# Nanobody mutations at the surface of a MarR family regulator

The target is a MarR family transcriptional regulator from Actinomycetota.

Target sequence: MRNEPEPNWLDDEEMDAWIQVAILLSRLPHALDAQLLRDAQLTHFEYEVLASLSEAPDRTLRMSTLAELANGSLSRLSHVVTRLEKREWVQRRPCPEDGRYTNASLTGAGWDKVVETAPGYAANVRELVVDRLSRAQLRQLAAIGRRINGIPPGSRQPTAYRSSTTPDSKARD

Starting nanobody, numbered sequentially along the chain: DVQLQASGGGSVQAGGSLRLSCVASQNLSSNVGRGWYRQVPGSQRERVALIFRRNSEYAGSVEGRFTISRDNAKNSIYLQMNNLKPEDSAVYYCRAILNKDYWGQGTQVTVSS

Predicted complex (target, then binder):
């Protein structure tokens, strides 16, 4: 008998579920980038940065807050913002309340870019995911996602994804 | 296809107010950019105001005097125009930005001295 316990392996159903998640993690980012690069000359991460800023008060966020909302590191975000600045869609400025911090702001041209890009992005999300599912499957997918992400049932999740793809009517309650 | 119906134009003396309305034929999300543009004969159409999600943008010449708003229950956007000036006289068009542009038919605003 071995002196070490065996790993708690995934069973057949658990493995199948994990494989489907793994395939989505591999294929969805590529498909999202492909549509945005083709139609808007943006990567998905670049679009999420612009979209997050477009929803913020005065279209301005601290760089650390923006990194959290776009699910990226501050280092990755800084690289992206440099590119977006060269395209004149974003500007960085010292935070007026505390100059040790940096704010990113969406320019008028950057805001126009988000407004123009949002419908095509939403259509792509429908084609890739939403229109392939029944209403019951969509509700289950949201519940599954919240559980995996540690979000309590019924709570509202702030995210750039909500602001770039979903109708705003429920967000106003 | 989306149809946009603009209304609320008219004649008013300088310093007066008007409220424009634009009704869409179907429910449009706040994720659809919508706005007001104006044109005088012989000039290009210029953006006056645009609303998208939680933010709005205005032309410098109207900032502080005009307010764009949205009522999703009525499929409508509005333009409240205060302290009107003769240079605000134009045909006002509403716009919805989807995979293509949709425009309303226009409503005339005339501001006399």
């Amino acid at each position: 008998m071995r002196n070490e316990p065996e790993p708690n392996w995934l069973d057949d159903e658990e493995m199948d579920a994990w494989i489907q998640v793994a395939i989505l993690l591999s294929r969805l980012p590529h498909a999202l980038d492909a549509q945005l690069l083709r139609d808007a000359q943006l990567t998905h991460f670049e679009y999420e940065v612009l979209a997050s800023l477009s929803e913020a008060p005065d279209r301005t966020l601290r760089m650390s807050t923006l990194a959290e909302l776009a699910n990226g590191s501050l280092s990755r975000l800084s690289h992206v913002v440099t590119r977006l600045e060269k395209r004149e869609w974003v500007q960085r400025r010292p935070c007026p309340e505390d100059g040790r911090y940096t704010n990113a702001s969406l320019t008028g041209a950057g805001w126009d870019k988000v407004v123009e890009t949002a419908p095509g992005y939403a259509a792509n999300v429908r084609e890739l995911v939403v229109d392939r599912l029944s209403r019951a499957q969509l509700r289950q997918l949201a519940a599954i996602g919240r559980r995996i992400n540690g979000i309590p049932p019924g709570s509202r999740q702030p995210t750039a994804y909500r602001s770039s793809t979903t109708p705003d009517s429920k967000a106003r309650d | 296809d989306v149809q946009l119906q603009a209304s609320g134009g008219g004649s008013v003396q300088a310093g007066g107010s008007l409220r424009l309305s634009c009704v869409a034929s179907q429910n449009l999300s706040s994720n659809v950019g919508r706005g007001w543009y104006r044109q005088v004969p012989g000039s290009q159409r210029e953006r006056v105001a645009l609303i998208f999600r939680r933010n709005s943008e205005y032309a410098g010449s109207v900032e502080g005097r005009f307010t764009i708003s949205r009522d999703n229950a009525k499929n409508s956007i509005y333009l409240q125009m205060n302290n009107l000036k003769p240079e605000d006289s134009a045909v006002y068009y509403c716009r919805a930005i989807l995979n293509k542009d949709y425009w309303g038919q226009g409503t005339q605003v005339t501001v006399s001295s």

All structures and outcomes here are computed predictions, untested by experiment.

## CDR2 and CDR3 along the target's helical face

Round 1 makes I51V in the binder's CDR2, and the prediction is affinity-neutral. I51 only grazes target W111, and valine keeps no consistent contact. The pose shifts, but this side chain seems to contribute little, and I51 stays.

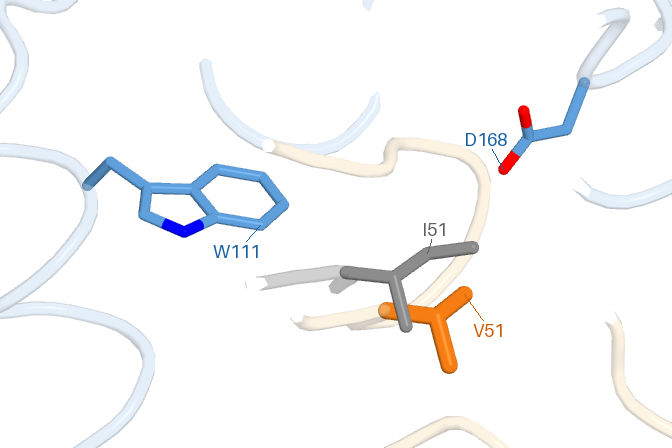
I51V near target W111 and D168, with the old side chain gray, the new one orange and target residues blue. Throughout, dashed lines are the polar contacts of just the one model drawn; the text follows the consensus of the predictions, so the two can differ.

Round 2 tries L50Y next door. The variant's predicted grip on the target is far looser than before. Leucine rests against target W111, whereas with tyrosine the binder cannot be placed reliably. I suspect the larger, rigid ring does not fit beside the tryptophan.

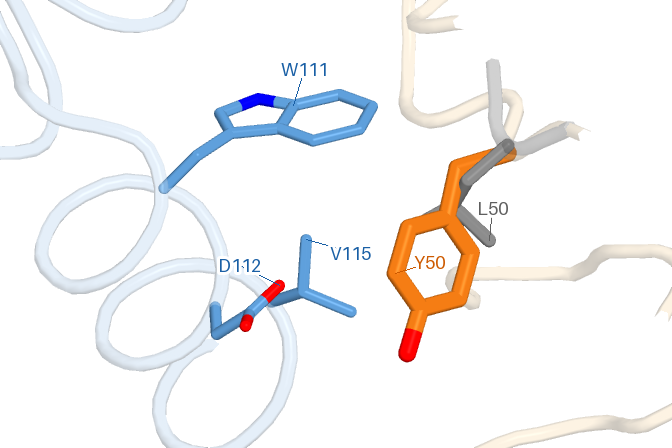
L50Y with target W111, D112 and V115.

Round 3 moves to CDR3 with N99V, which is expected to rank alongside the best design so far, still the starting nanobody. Asparagine hydrogen-bonds to the backbone of target G120, while valine lies against target P119. That looks like an even trade of a polar contact for a nonpolar one, and it is not kept.

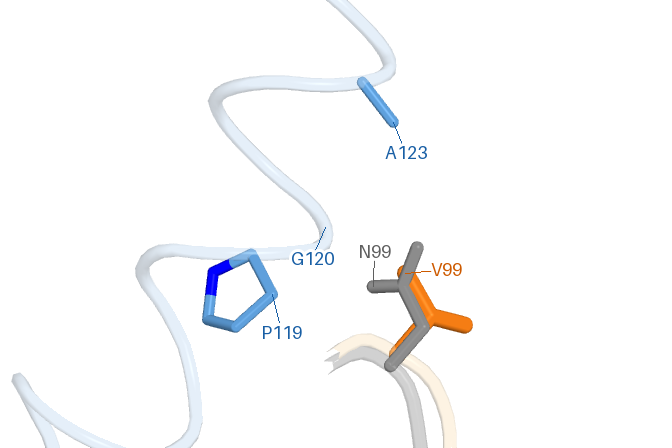
N99V with target P119, G120 and A123.

Round 4 combines S30L in CDR1 with F52L and R53K in CDR2. Relative to the best design so far, the set is predicted to strongly disfavor complex formation. Beforehand, binder F52 covers target W111, V114, V115 and A118, binder R53 hydrogen-bonds to target S54 and the S164 backbone, and binder S30 just brushes target D168. The variant has no dependable pose. Losing the aromatic ring is a plausible cause, but the mutations cannot be separated.

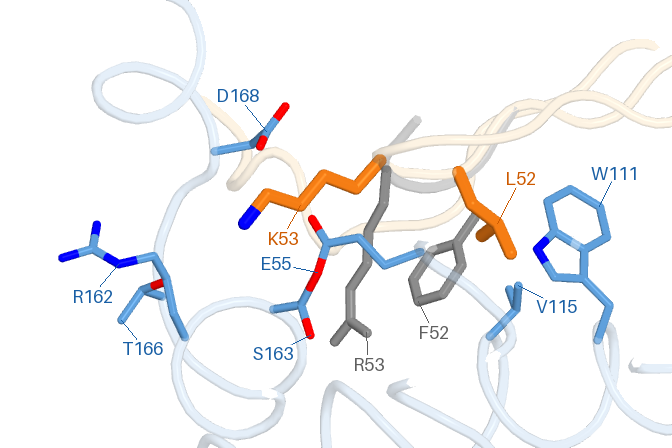
R53K and F52L laid onto the earlier pose, with target E55, W111, V115 and S163.

Round 5 brings G33V, F52N and R53T, together predicted to be strongly affinity-reducing. Binder G33 sits at the edge of target V115, where valine might crowd it. Asparagine puts a polar amide on the hydrophobic patch, and threonine lacks arginine's reach. With no convincing complex to inspect, any of them could be responsible.

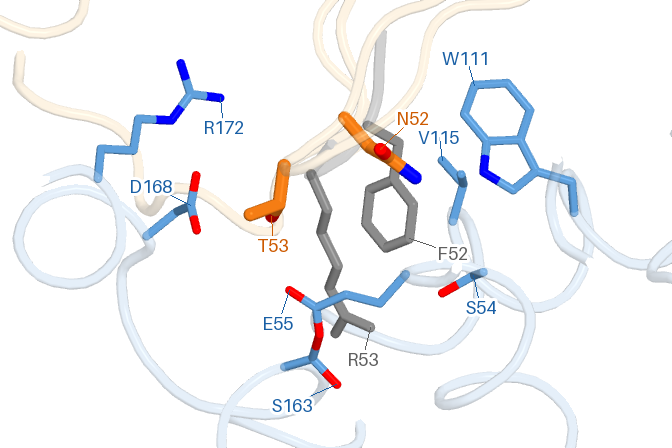
R53T and F52N superposed on the earlier pose, with target S54, E55, W111 and V115.

## Around target E55, R59 and W111

Round 6 makes S30D, N55S and N99T. The modelled grip is tighter than before, and this becomes the best design so far. Binder N55 hydrogen-bonds to the backbone of target S54 and A56, while its serine replacement sits against target W111. Binder T99 trades the bond to target G120 for packing on P119. Binder D30 replaces a glancing contact with target D168 and lies near target D173, a like charge that should not help.

The pose also shifts, moving binder I97 from target V115 to E116 and easing binder E57 away from the similarly negative target D112. The gain may come from this reseating, but no single mutation can claim it.

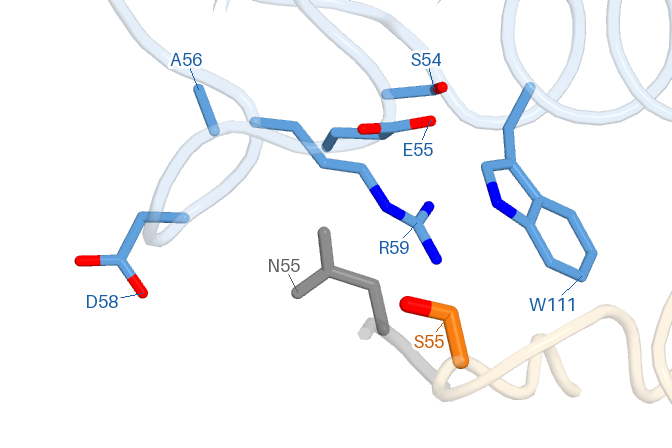
N55S with target S54, A56, R59 and W111.

Round 7 tries S55K on the new design, and the binder is predicted to rank level with it. Lysine keeps the packing on target W111 and recovers the backbone hydrogen bonds to target S54 and A56. It also brings a positive charge near target R59, which may cancel the benefit.

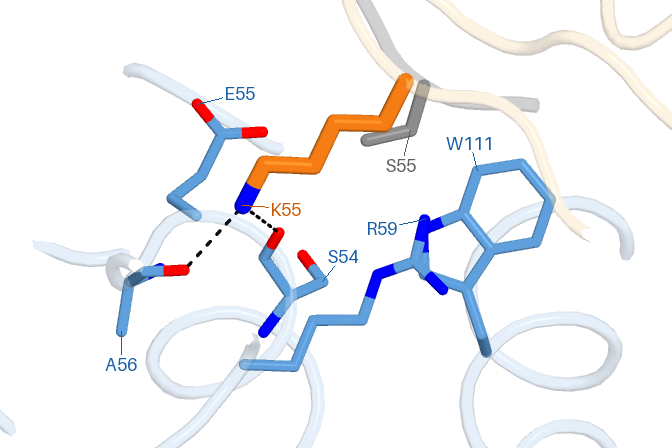
S55K with target S54, A56, R59 and W111.

Round 8 makes S55Y, which in the prediction leaves complex formation about where it was. Tyrosine touches target W111 as serine does, leans on target R59 and hydrogen-bonds to the target's A56 backbone. Binder R54 also gains a bond to the backbone of target E55. The contacts do not explain why these additions bring no gain, and serine stays.

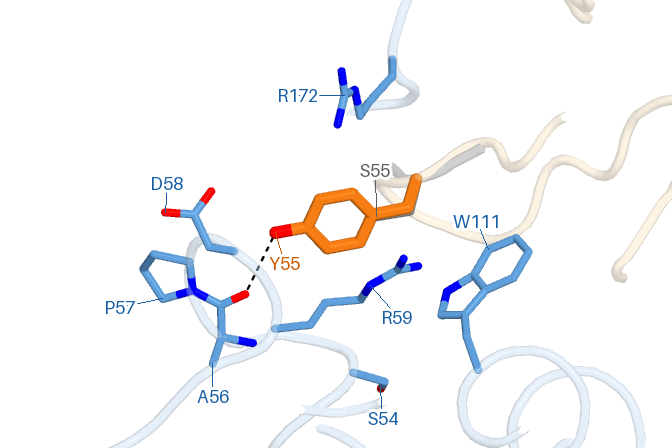
S55Y with target A56, R59 and W111.

Round 9 introduces L50E, computed to be sharply affinity-reducing. Leucine now lies against target W111 and V115, and the glutamate variant finds no reliable placement. Burying a carboxylate there is probably costly. Taken with L50Y, this suggests that the site needs a nonpolar side chain of modest size.

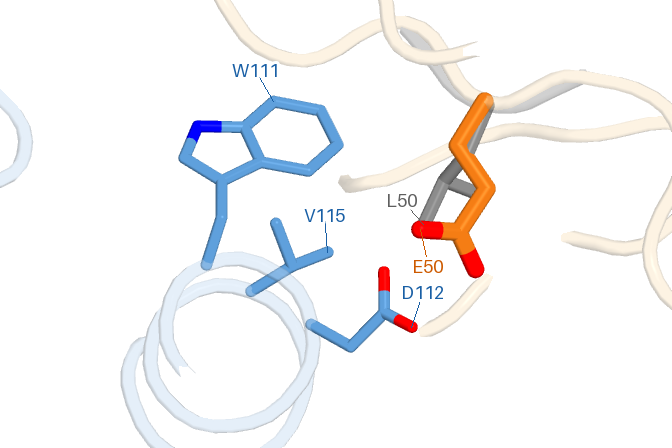
L50E laid onto the earlier pose, with target W111, D112 and V115.

Round 10 combines D30N, R53F and T99R. The predicted grip is about as tight as before, and the set is not carried forward. Binder N30 swaps the like-charge pairing with target D173 for a hydrogen bond to the D168 backbone. Binder F53 rests on target E55, giving up arginine's salt bridge to it and its bond to the target's S164 backbone. Binder R99 stretches beyond target P119 to G120 and A123.

In the shifted pose, binder S55 hydrogen-bonds to target R59 and W111 instead of packing on the tryptophan, and binder I97 leaves target E116. Gains and losses apparently balance.

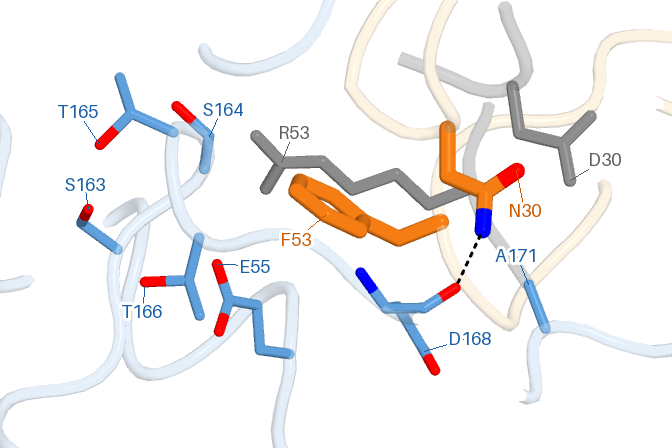
R53F and D30N with target E55, S164 and D168.

## The helical surface around target V115

Round 11 makes F52S alone. Relative to the best design so far, it is predicted to disfavor the complex heavily. Phenylalanine spans target W111, V115 and A118, and with serine no trustworthy pose emerges. A small polar side chain presumably leaves that patch uncovered, which also fits the ring's loss in rounds 4 and 5.

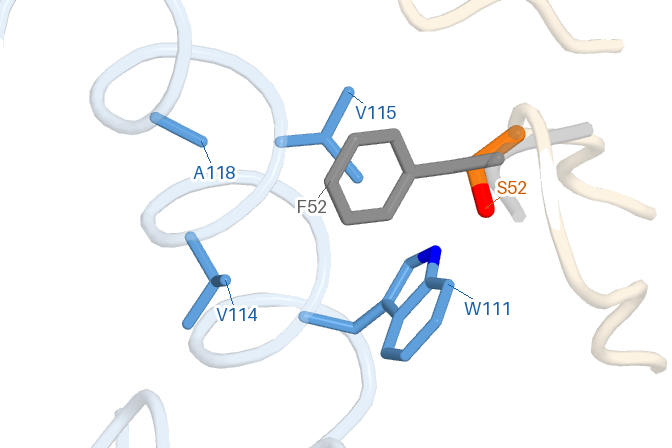
F52S with target W111, V114, V115 and A118.

Round 12 groups G33A, R34M and I97Y, and the prediction is strongly affinity-reducing. Beforehand, binder G33 skims target V115, binder R34 has no lasting target contact, and binder I97 lies on target E116. The variant's placement is uncertain. Added bulk against the helix could be the trouble, though I cannot assign it to one mutation.

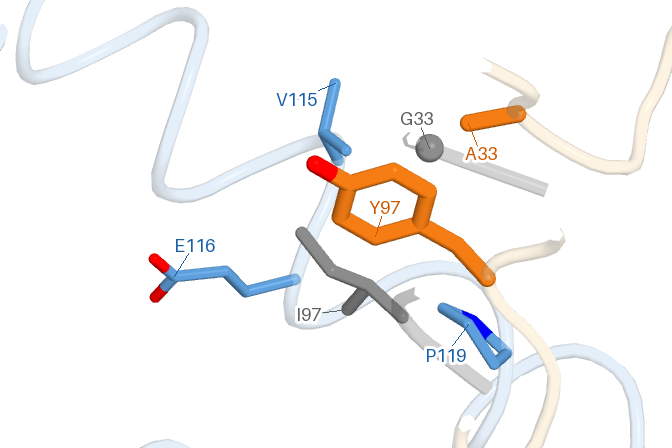
I97Y and G33A with target V115, E116 and P119.

Round 13 tries F52Y. The computed grip is tighter, and the mutation joins the best design so far. Tyrosine keeps the ring on target W111 and V115 but drops the contact with A118, while binder E57 gains packing on target G108. Retaining an aromatic ring probably explains why the change is tolerated. Why it helps is less clear, since no hydrogen bond to the target appears for the hydroxyl.

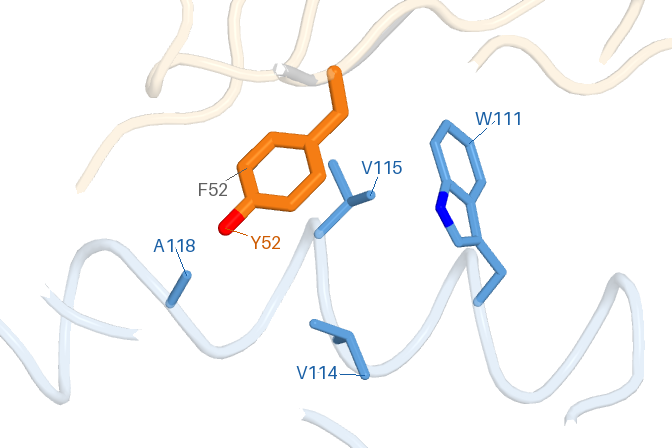
F52Y with target W111, V114, V115 and A118.

## The charged residues around the hydrophobic patch

Round 14 makes E57D, with which the binder is expected to rank above the best design so far, so it is kept. Both acids form a salt bridge with target R59 and touch target W111. Aspartate loses the contact with target G108 and sits near the like charge of target D112. The shorter side chain might hold the bridge with less loss of flexibility, but the contacts alone do not account for the gain.

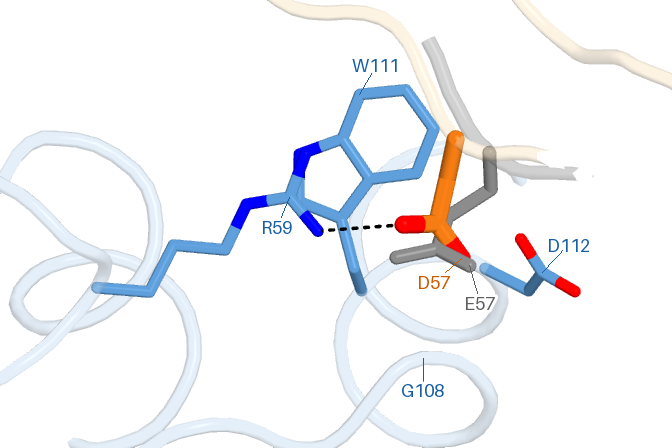
E57D with target R59, G108, W111 and D112.

Round 15 tests I97F. Against the updated design, it is predicted to strongly disfavor complex formation. Phenylalanine meets target V115 and E116 just as isoleucine does, but binder R95 loses its salt bridge to target E116, and binder T99 comes off target P119. The ring seems to displace its CDR3 neighbors, and the tyrosine in round 12 may do something similar.

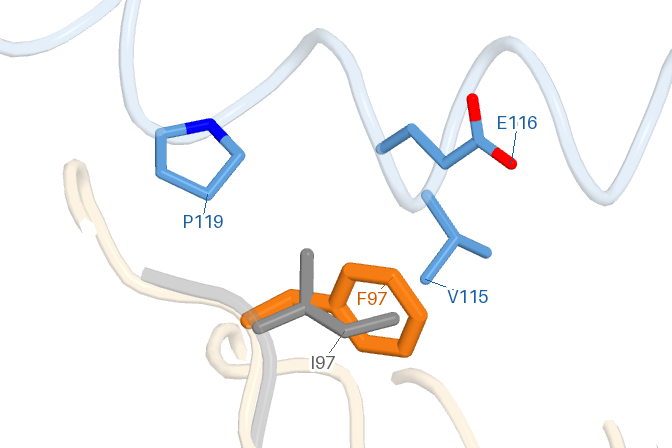
I97F with target V115, E116 and P119.

Round 16 reverses a charge with R53E, modelled as severely affinity-reducing. Arginine pairs with target E55 and lies against target S163, while the glutamate variant has no well-defined pose. Since uncharged phenylalanine is tolerated here in round 10, albeit alongside other mutations, repulsion from target E55 is a likelier cause than loss of the bridge alone.

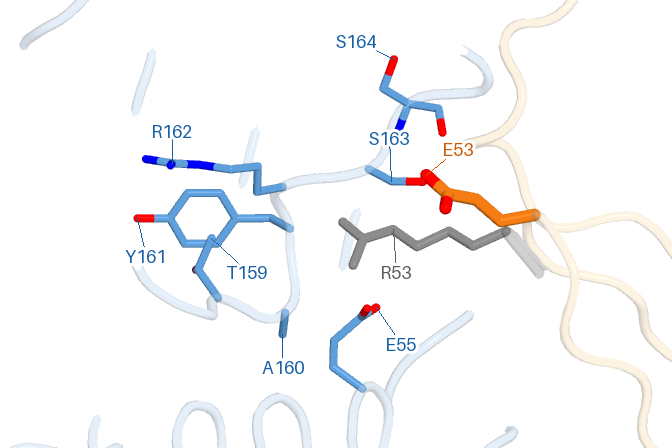
R53E superposed on the earlier pose, with target E55, R162, S163 and S164.

## The interface as a whole

The best design overall comes from round 14 and carries S30D, F52Y, N55S, E57D and N99T. It is predicted to bind far better than the starting nanobody, with moderate confidence in the modelled interface.

Final sequence: DVQLQASGGGSVQAGGSLRLSCVASQNLSDNVGRGWYRQVPGSQRERVALIYRRSSDYAGSVEGRFTISRDNAKNSIYLQMNNLKPEDSAVYYCRAILTKDYWGQGTQVTVSS

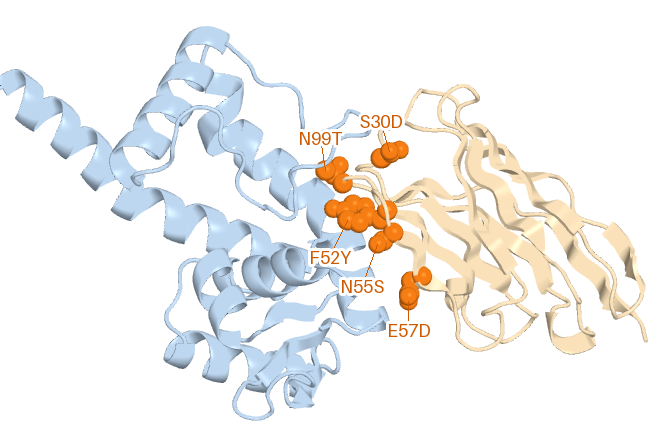
The final complex, with the target pale blue, the binder pale orange and side chains that differ from the start as orange spheres.

The predictions favor a binder that covers target W111 and V115 with closely fitted, largely nonpolar side chains. On the binder, that means leucine at 50, an aromatic ring at 52, preferably tyrosine, and isoleucine at 97. Complementary charges surround this core: binder D57, favored over glutamate, pairs with target R59, and binder R53 with target E55. Binder R47 and R95 bridge to target D112 and E116 respectively, though neither is tested by mutation.

Binder positions 55 and 99 look more permissive. Serine, lysine and tyrosine fare alike at 55, and several different side chains at 99 can rest on target P119. What the predictions disfavor on the binder is a bulky ring at 50 or 97, an acid at 50 or 53, and loss of the aromatic ring at 52.